Researcher: The target is a stretch of a protein kinase domain-containing protein from a bony vertebrate: LFQLVILVFTMELFKQQDVEDFYEVGEELGSGQFAIVKQCRERSSGLDYAAKFIKKRQSLASSRGVRREDIEREVTILQQVQHPNIVTLHDVYENRTDVVLILEL

The starting binder is an antibody Fv, with heavy (HC) and light (LC) chains each numbered sequentially: VH: QVQLQESGPGLVAPSQSLSITCTVSGFSLTSYVINWVRQPPGKGLEWLGMIWHSGRIAYNSALKSRLSISKDNSKSQVFLKMNSLHTDDTARYYCARMETASLPYWGQGTTVTVSS VL: DIVLTQSPASLSASVGETVTITCRASGNIGNYLAWYQQKQGKSPQLLVYYASNLADGVPSRFSGSGSGTQYSLKINSLQPDDFGSYYCQHVSPRALTFGGGTKLEIK

The two are predicted to dock like this:
């Protein structure tokens, strides 16, 4: 039961859809070792956000990419914090290689 | 071809609830944000809330405790409910489709009078 | 929350005059500002979006300008059909806000 509740919560966080179907992705705003941040515009509203593309770790033996449980922890923390000085998470997308966080600017 | 049409009760007693339906045509609710806006007689426009294509909702913070917005994508309908009505809630109620961070398409509005 | 302050609240002008209506935001709104015209008994109609883009079908005598916290709607060579109320609007991911309105009346 406890593990089922955690799994349901995690699956509800990440949309298994192509982020570019819903956002026009634009210029790179910054990058790090396993993440690139780009400007984007939500097609349904015309509002702008930041899209953070986090590269997923593809195997336990790989040192490339971020472990899924670390990405999930970041998302969970961002969803629980609502503060003017802390970035607000708007949405989360996932494909085979990336998790994409949509962040308010 | 884009159309929005509001349908509401007309006259409602204080302390009761208001339910208004926005029926849309010419587009899918899965692609656009819908806003609710009201205008008391002789007064300005007041935003009530908005619902995203995804079902995410934002409310006017001053009214949030009394408001509920929902939708049925398959019926092309968006719903506004407001509880605990006051006479100050007398207004014309509009739904409007967002685009370009603005509201280019409005319904004609429906008047709701709150009176005993 | 952002507060939009319009001025003037009302304005009398003659056909052919040029008028300017202002909208001041309580904080930087990043050009997410729109302008609407509303005639008596009708729904609002979009005039300007993203601060300066003219909506389809809006006459070129209307123009929007501004940035940061200060925005203006200018109407050149007023026509009889231009009299009515005007509203500015801002939107963020959490809220949409209207200014208090400006009533433009024939002198």
């Amino acid at each position: 039961l406890f593990q089922l509740v955690i799994l349901v919560f995690t699956m509800e966080l990440f949309k298994q859809q192509d982020v570019e179907d819903f956002y026009e992705v634009g210029e790179e705003l910054g990058s790090g070792q396993f993440a690139i941040v780009k400007q984007c515009r939500e097609r349904s509203s015309g509002l702008d956000y930041a899209a953070k593309f986090i590269k997923k770790r593809q195997s336990l033996a790989s040192s490339r990419g971020v472990r899924r449980e670390d990405i999930e922890r970041e998302v969970t923390i961002l969803q629980q914090v609502q503060h003017p000085n802390i970035v607000t998470l708007h949405d989360v997308y996932e494909n085979r290689t990336d998790v994409v966080l949509i962040l308010e600017l | 071809q884009v159309q929005l049409q509001e349908s509401g009760p007309g006259l409602v007693a204080p302390s009761q609830s208001l339910s208004i339906t926005c029926t849309v045509s010419g587009f899918s609710l899965t692609s656009y944000v819908i806003n609710w806006v009201r205008q008391p007689p002789g007064k300005g426009l007041e935003w009530l809330g908005m619902i995203w294509h995804s079902g995410r909702i934002a409310y006017n913070s001053a009214l949030k405790s009394r408001l509920s917005i929902s939708k049925d994508n398959s019926k092309s309908q968006v719903f506004l409910k407001m509880n605990s009505l006051h006479t100050d809630d007398t207004a014309r109620y509009y739904c409007a489709r967002m685009e370009t961070a603005s509201l280019p398409y409005w319904g004609q509005g429906t008047t709701v009078t709150v009176s005993s | 929350d952002i507060v939009l302050t319009q001025s003037p609240a009302s304005l009398s002008a003659s056909v052919g005059e040029t008028v300017t209506i202002t909208c001041r935001a309580s904080g930087n709104i990043g050009n997410y500002l729109a302008w609407y015209q509303q005639k008596q008994g009708k729904s609002p109609q979009l005039l300007v979006y993203y601060a300066s883009n003219l909506a389809d079908g809006v006459p070129s005598r209307f123009s929007g300008s501004g940035s940061g916290t200060q925005y203006s709607l200018k109407i050149n060579s007023l026509q009889p059909d231009d009299f009515g109320s005007y509203y500015c609007q801002h939107v963020s991911p959490r809220a949409l806000t209207f200014g208090g309105g400006t009533k433009l009346e024939i002198k």

Where does it sit?

Modeller: Every structure and binding change here is computed, not measured in the lab. The Fv covers the target's strands and loop from Arg41 to Tyr49, plus His90 and Glu104. HC Val33 and Met98 lie against the target's Ser44–Ser45 loop, while HC Arg56 and LC Arg94 form salt bridges with target Glu104. Each step is compared with the parent, the best design so far.

Researcher: The first step pairs HC S31N with LC P93N. Gain, loss or neutral?

Modeller: Predicted neutral, so the parent stays. LC Asn93 keeps proline's packing against target Tyr49 and Glu104 and adds a hydrogen bond to Glu104, without evident benefit. HC residue 31 only grazes the target either way.

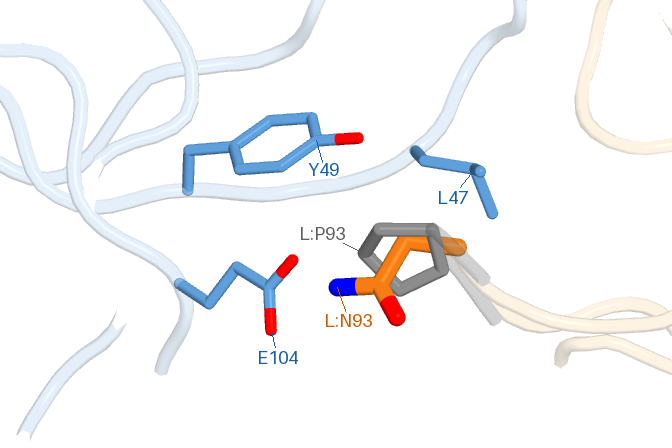
LC P93N near target Tyr49 and Glu104, with the old side chain gray, the new one orange and target residues blue. These views use one predicted model apiece and draw its polar contacts as dashes; the text follows the consensus of the predictions, so the two can differ.

Researcher: What do HC T100Y and LC V91K do to binding strength?

Modeller: Predicted strength falls sharply, and no reliable pose emerges. HC Thr100 was brushing target Ser45 and Gly46, and LC Val91 target Leu47. Both replacements are larger, so crowding is plausible, but either could be responsible.

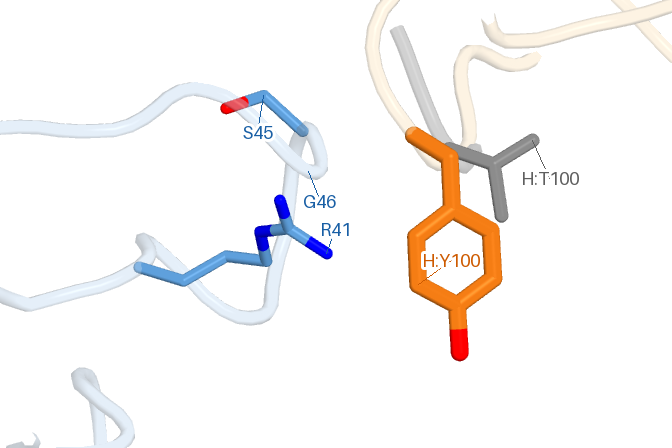
HC T100Y on the parent's pose, near target Ser45 and Gly46.

Researcher: How do HC V33E and S54H affect complex formation?

Modeller: It is predicted to be favoured, and this becomes the parent. In CDR-H1, Glu33 trades valine's packing for hydrogen bonds to target Ser44 and the Ser45 backbone, despite the like charge of nearby target Glu42. In CDR-H2, Ser54 only skimmed target Lys15, whereas His54 rests against target His90 and Asp91 and bonds to the His90 backbone. Both swaps seem suited to this polar surface, though neither is tested alone.

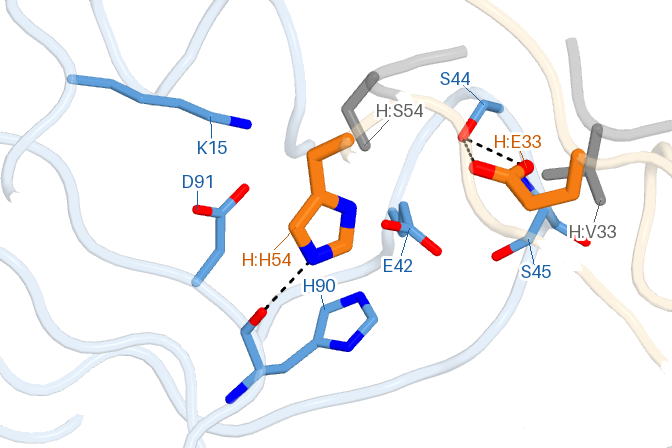
HC V33E and S54H among target Glu42, Ser44, Ser45, His90 and Asp91.

Researcher: Are HC S31H and E33R expected to enhance or reduce affinity?

Modeller: They are expected to reduce it greatly, leaving no dependable pose. HC Ser31 was marginal, so I suspect position 33. Arginine might complement target Glu42, but it cannot accept hydrogen bonds from the serine loop as glutamate can.

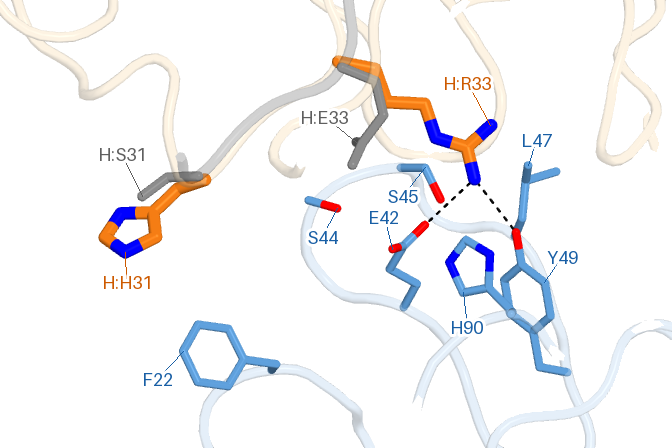
HC E33R and S31H near target Glu42, Ser44 and Ser45.

Researcher: How would you label HC R56Y with LC V91Y?

Modeller: A large predicted loss, with the placement uncertain. Tyrosine cannot reproduce HC Arg56's salt bridge to target Glu104, and the arginine's hydrogen bond to target His90 goes too. LC Val91 sits against target Leu47 in this parent, where a ring may not fit.

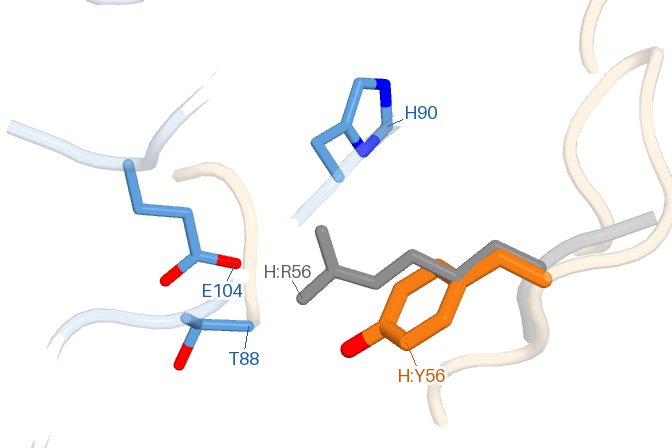
HC R56Y on the parent's pose, near target Thr88, His90 and Glu104.

Researcher: What is the impact of HC H53K and A101L?

Modeller: Predicted binding strength drops steeply, and the Fv has no convincing pose. HC His53 lay against target Glu42, and HC Ala101 made a backbone-to-backbone hydrogen bond with target Ser45. Leucine's bulk might prevent that close approach, or lysine may be a poor substitute for the ring.

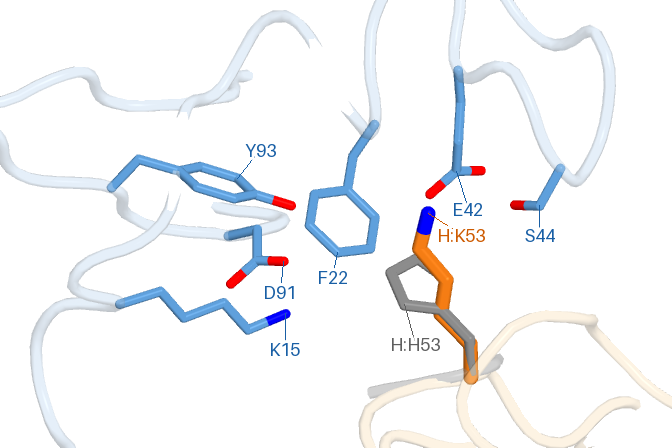
HC H53K on the parent's pose, near target Lys15, Glu42 and Ser44.

Researcher: What happens to complex formation with HC R56Y and LC R94S?

Modeller: It is predicted to be disfavoured. Neither new residue keeps a lasting contact. Both salt bridges to target Glu104 disappear, along with hydrogen bonds to target His90 and Thr88. Leaving that acidic residue without either partner probably costs something.

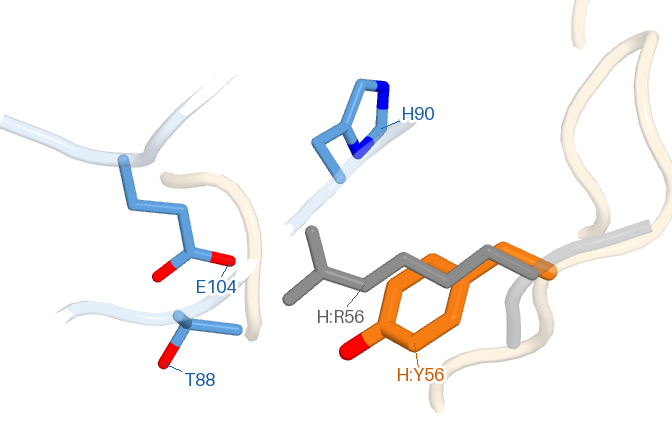
HC R56Y near target Thr88, His90 and Glu104.

Researcher: Do HC S31Q and R56H enhance or reduce affinity?

Modeller: They are expected to do neither, and the parent stands. HC Gln31 grazes target Ser44 as serine did. HC His56 gives up the salt bridge but nestles against target His90 and bonds to its backbone. The bridge therefore looks dispensable here, perhaps because LC Arg94 is still available.

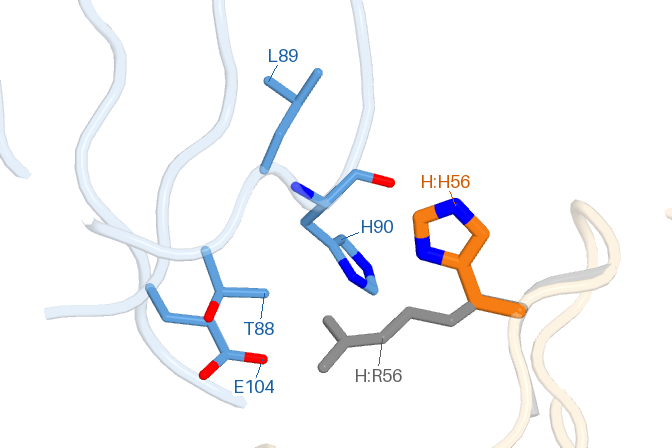
HC R56H near target His90 and Glu104.

Researcher: Gain, loss or neutral for HC T100R with LC R94Q?

Modeller: A predicted gain, and both swaps carry forward. In CDR-H3, Arg100 keeps the backbone hydrogen bond that Thr100 makes to target Ser45 in the parent. In CDR-L3, Gln94 replaces a salt bridge with a hydrogen bond to target Glu104 and drops the bond to target Thr88. These contacts don't explain the gain, but they suggest Glu104 can manage with a neutral donor while HC Arg56 remains.

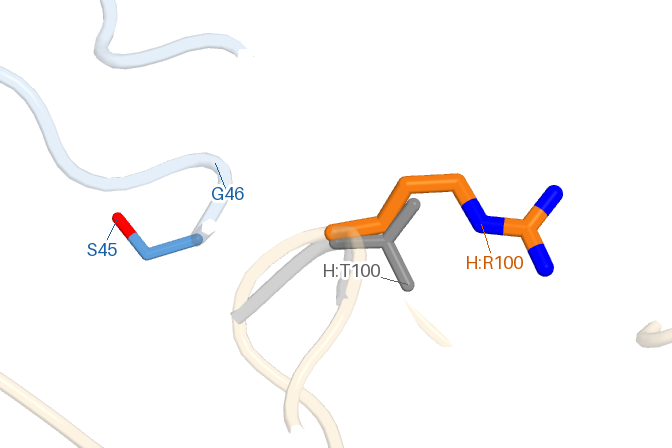
HC T100R beside target Ser45 and Gly46.

Researcher: How does binding strength respond to HC Y32F and E99Q?

Modeller: It is predicted to be essentially unaffected, so neither is kept. Before and after, both positions merely skim the target's serine loop. The lost hydroxyl and charge apparently do little there.

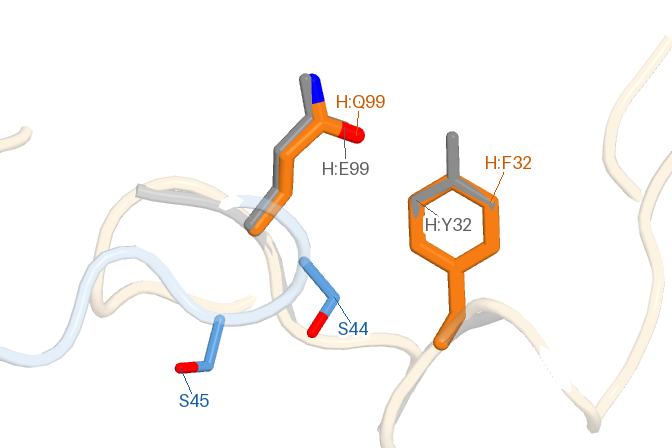
HC E99Q and Y32F near target Ser44 and Ser45.

Researcher: What is the outcome for the complex with HC R56I and LC V91L?

Modeller: Formation is predicted to be strongly disfavoured, with no trustworthy pose. Isoleucine has no polar group to replace HC Arg56's bonds to target His90 and Glu104. Leucine also enlarges LC position 91 against target Leu47, so the causes can't be separated.

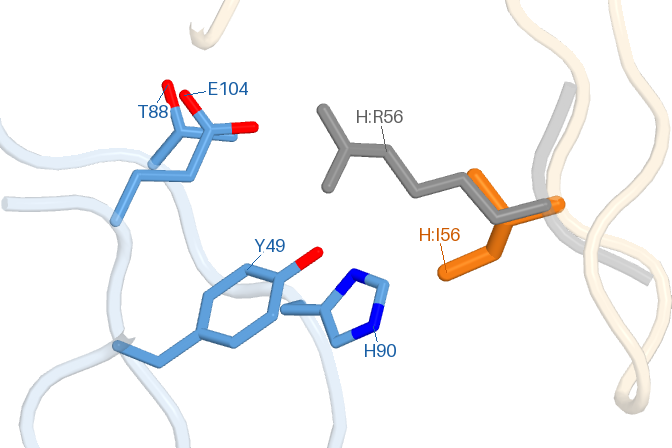
HC R56I on the parent's pose, near target His90 and Glu104.

Researcher: Are HC Y32H, LC G30S and LC V91S expected to be enhancing or reducing?

Modeller: Expected to be enhancing, and they form the new parent. HC His32 still only brushes target Ser44, and LC position 30 makes no sustained contact as either residue. LC Ser91 touches target Leu47 more lightly than valine did. Relief of crowding would fit the losses with lysine, tyrosine and leucine there, but all of those came with other swaps too.

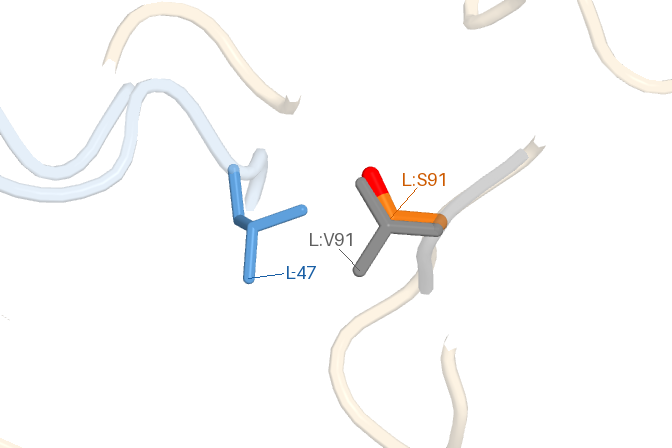
LC V91S beside target Leu47.

Researcher: Which label fits HC E33N with LC S92W?

Modeller: A large predicted loss, without a settled pose. Asparagine is shorter than glutamate and uncharged, so it may miss HC Glu33's hydrogen bonds to target Ser44 and Ser45. Tryptophan also adds considerable bulk where LC Ser92 just reached target Leu47.

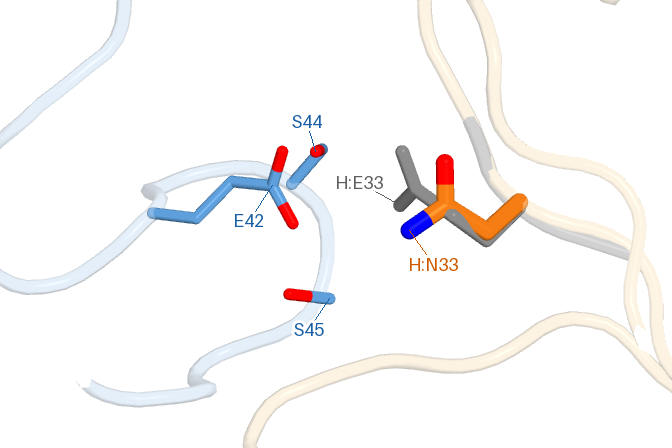
HC E33N on the parent's pose, near target Glu42, Ser44 and Ser45.

Researcher: What impact do HC R56Y and R100A have?

Modeller: Predicted binding strength decreases. HC Ala100 preserves the backbone bond to target Ser45. HC Tyr56 leans on target Thr88 and His90 and hydrogen-bonds to target Glu104, but loses the salt bridge and the His90 bond. With glutamine at LC 94, Glu104 now lacks a charged partner, which may matter, as may the loss of HC Arg100's side chain.

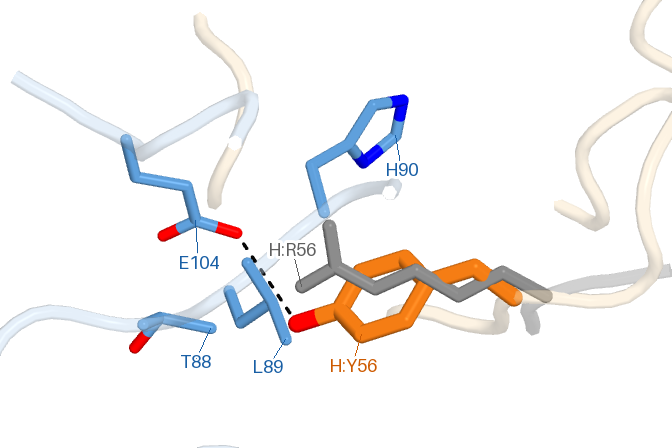
HC R56Y near target Thr88, His90 and Glu104.

Researcher: And complex formation with HC H53D and R56Y?

Modeller: It is predicted to be strongly disfavoured, and the Fv adopts a different pose. HC Asp53 bonds to target Ser62 and the Ser63 backbone, while HC Tyr56 meets target Lys55. HC His53 had been lightly touching target Glu42 and Asp91, among others, so an acid may be repelled from the original site just as HC Arg56's bonds are removed.

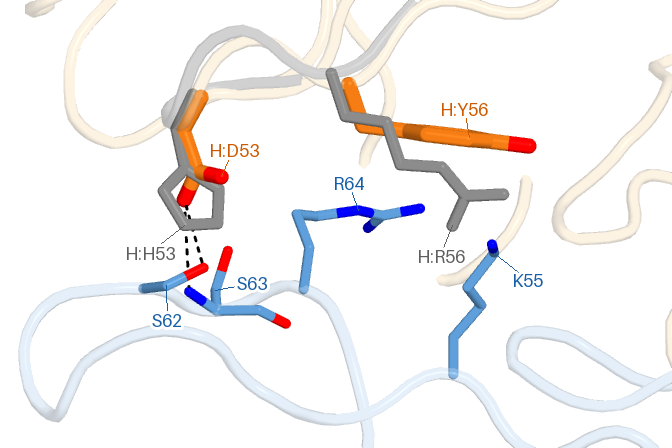
HC H53D and R56Y near target Lys55, Ser62 and Ser63, with the parent laid onto the variant's pose.

Researcher: Would HC P104A, LC S52D and LC N53K enhance or reduce affinity?

Modeller: They are expected to do neither, so the parent is retained. None of these positions holds a contact with the target before or after, which probably explains why even new charges make little difference.

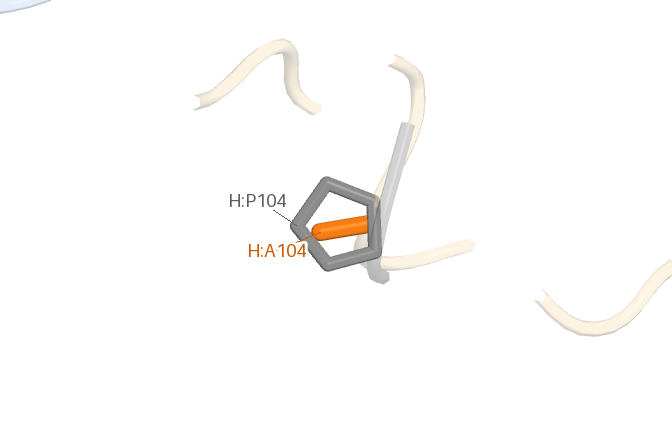
HC P104A, with no target residue close enough to draw.

Researcher: How do you label HC H54R with LC P93Y?

Modeller: A predicted loss. HC Arg54 gains a salt bridge to target Asp91, but abandons target His90 and approaches the like charge of target Lys15. LC Tyr93 extends proline's contacts to target Leu47 and Asp48 and bonds to the backbones of target Asp48 and Leu105. Elsewhere, LC Tyr50 gains a hydrogen bond to target Arg41, while HC Glu33 stops packing against target Ser45. The additions apparently fail to offset what is disturbed.

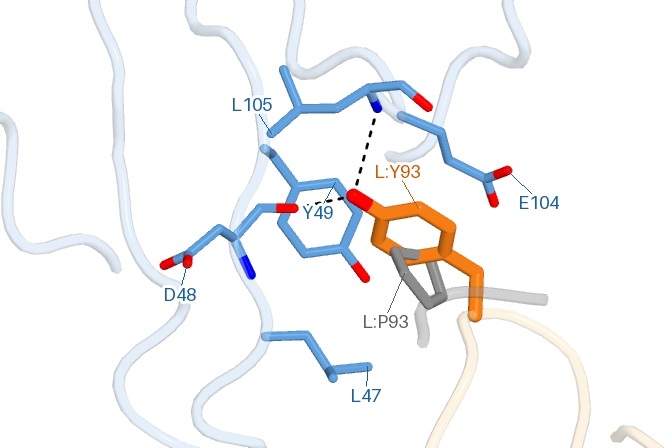
LC P93Y near target Leu47, Asp48, Tyr49, Glu104 and Leu105.

Researcher: Which design comes out best overall?

Modeller: The one carrying HC Y32H, V33E, S54H and T100R with LC G30S, V91S and R94Q. It is predicted to bind far better than the start, with a confidently modelled interface: VH: QVQLQESGPGLVAPSQSLSITCTVSGFSLTSHEINWVRQPPGKGLEWLGMIWHHGRIAYNSALKSRLSISKDNSKSQVFLKMNSLHTDDTARYYCARMERASLPYWGQGTTVTVSS VL: DIVLTQSPASLSASVGETVTITCRASGNISNYLAWYQQKQGKSPQLLVYYASNLADGVPSRFSGSGSGTQYSLKINSLQPDDFGSYYCQHSSPQALTFGGGTKLEIK

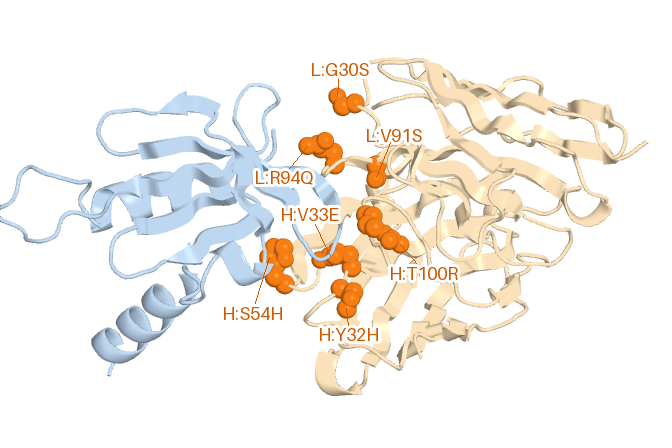
The final complex, with the target pale blue, the binder pale orange and side chains that differ from the start as orange spheres.

Researcher: So what does this target want from a binder?

Modeller: The predictions favour hydrogen bonds around the target's Ser44–Ser45 loop, from glutamate at HC 33 and the backbone of HC 100 and 101, with HC Met98 alongside. Target His90 suits rings at HC Trp52 and His54. Target Glu104 does best with HC Arg56 and LC Gln94, although histidine at HC 56 is tolerated when LC 94 is arginine. LC Tyr32 and Tyr50 supply packing and hydrogen bonds around target Arg41, Gly46 and Asp48, and LC Pro93 covers target Tyr49.

Since swaps always come in combination, the cautions are inferences. The predictions favour keeping LC 91, LC 92 and HC 101 small and retaining histidine at HC 53 and 54. They argue against replacing HC Glu33, putting tyrosine or isoleucine at HC 56, or leaving target Glu104 without a positively charged partner.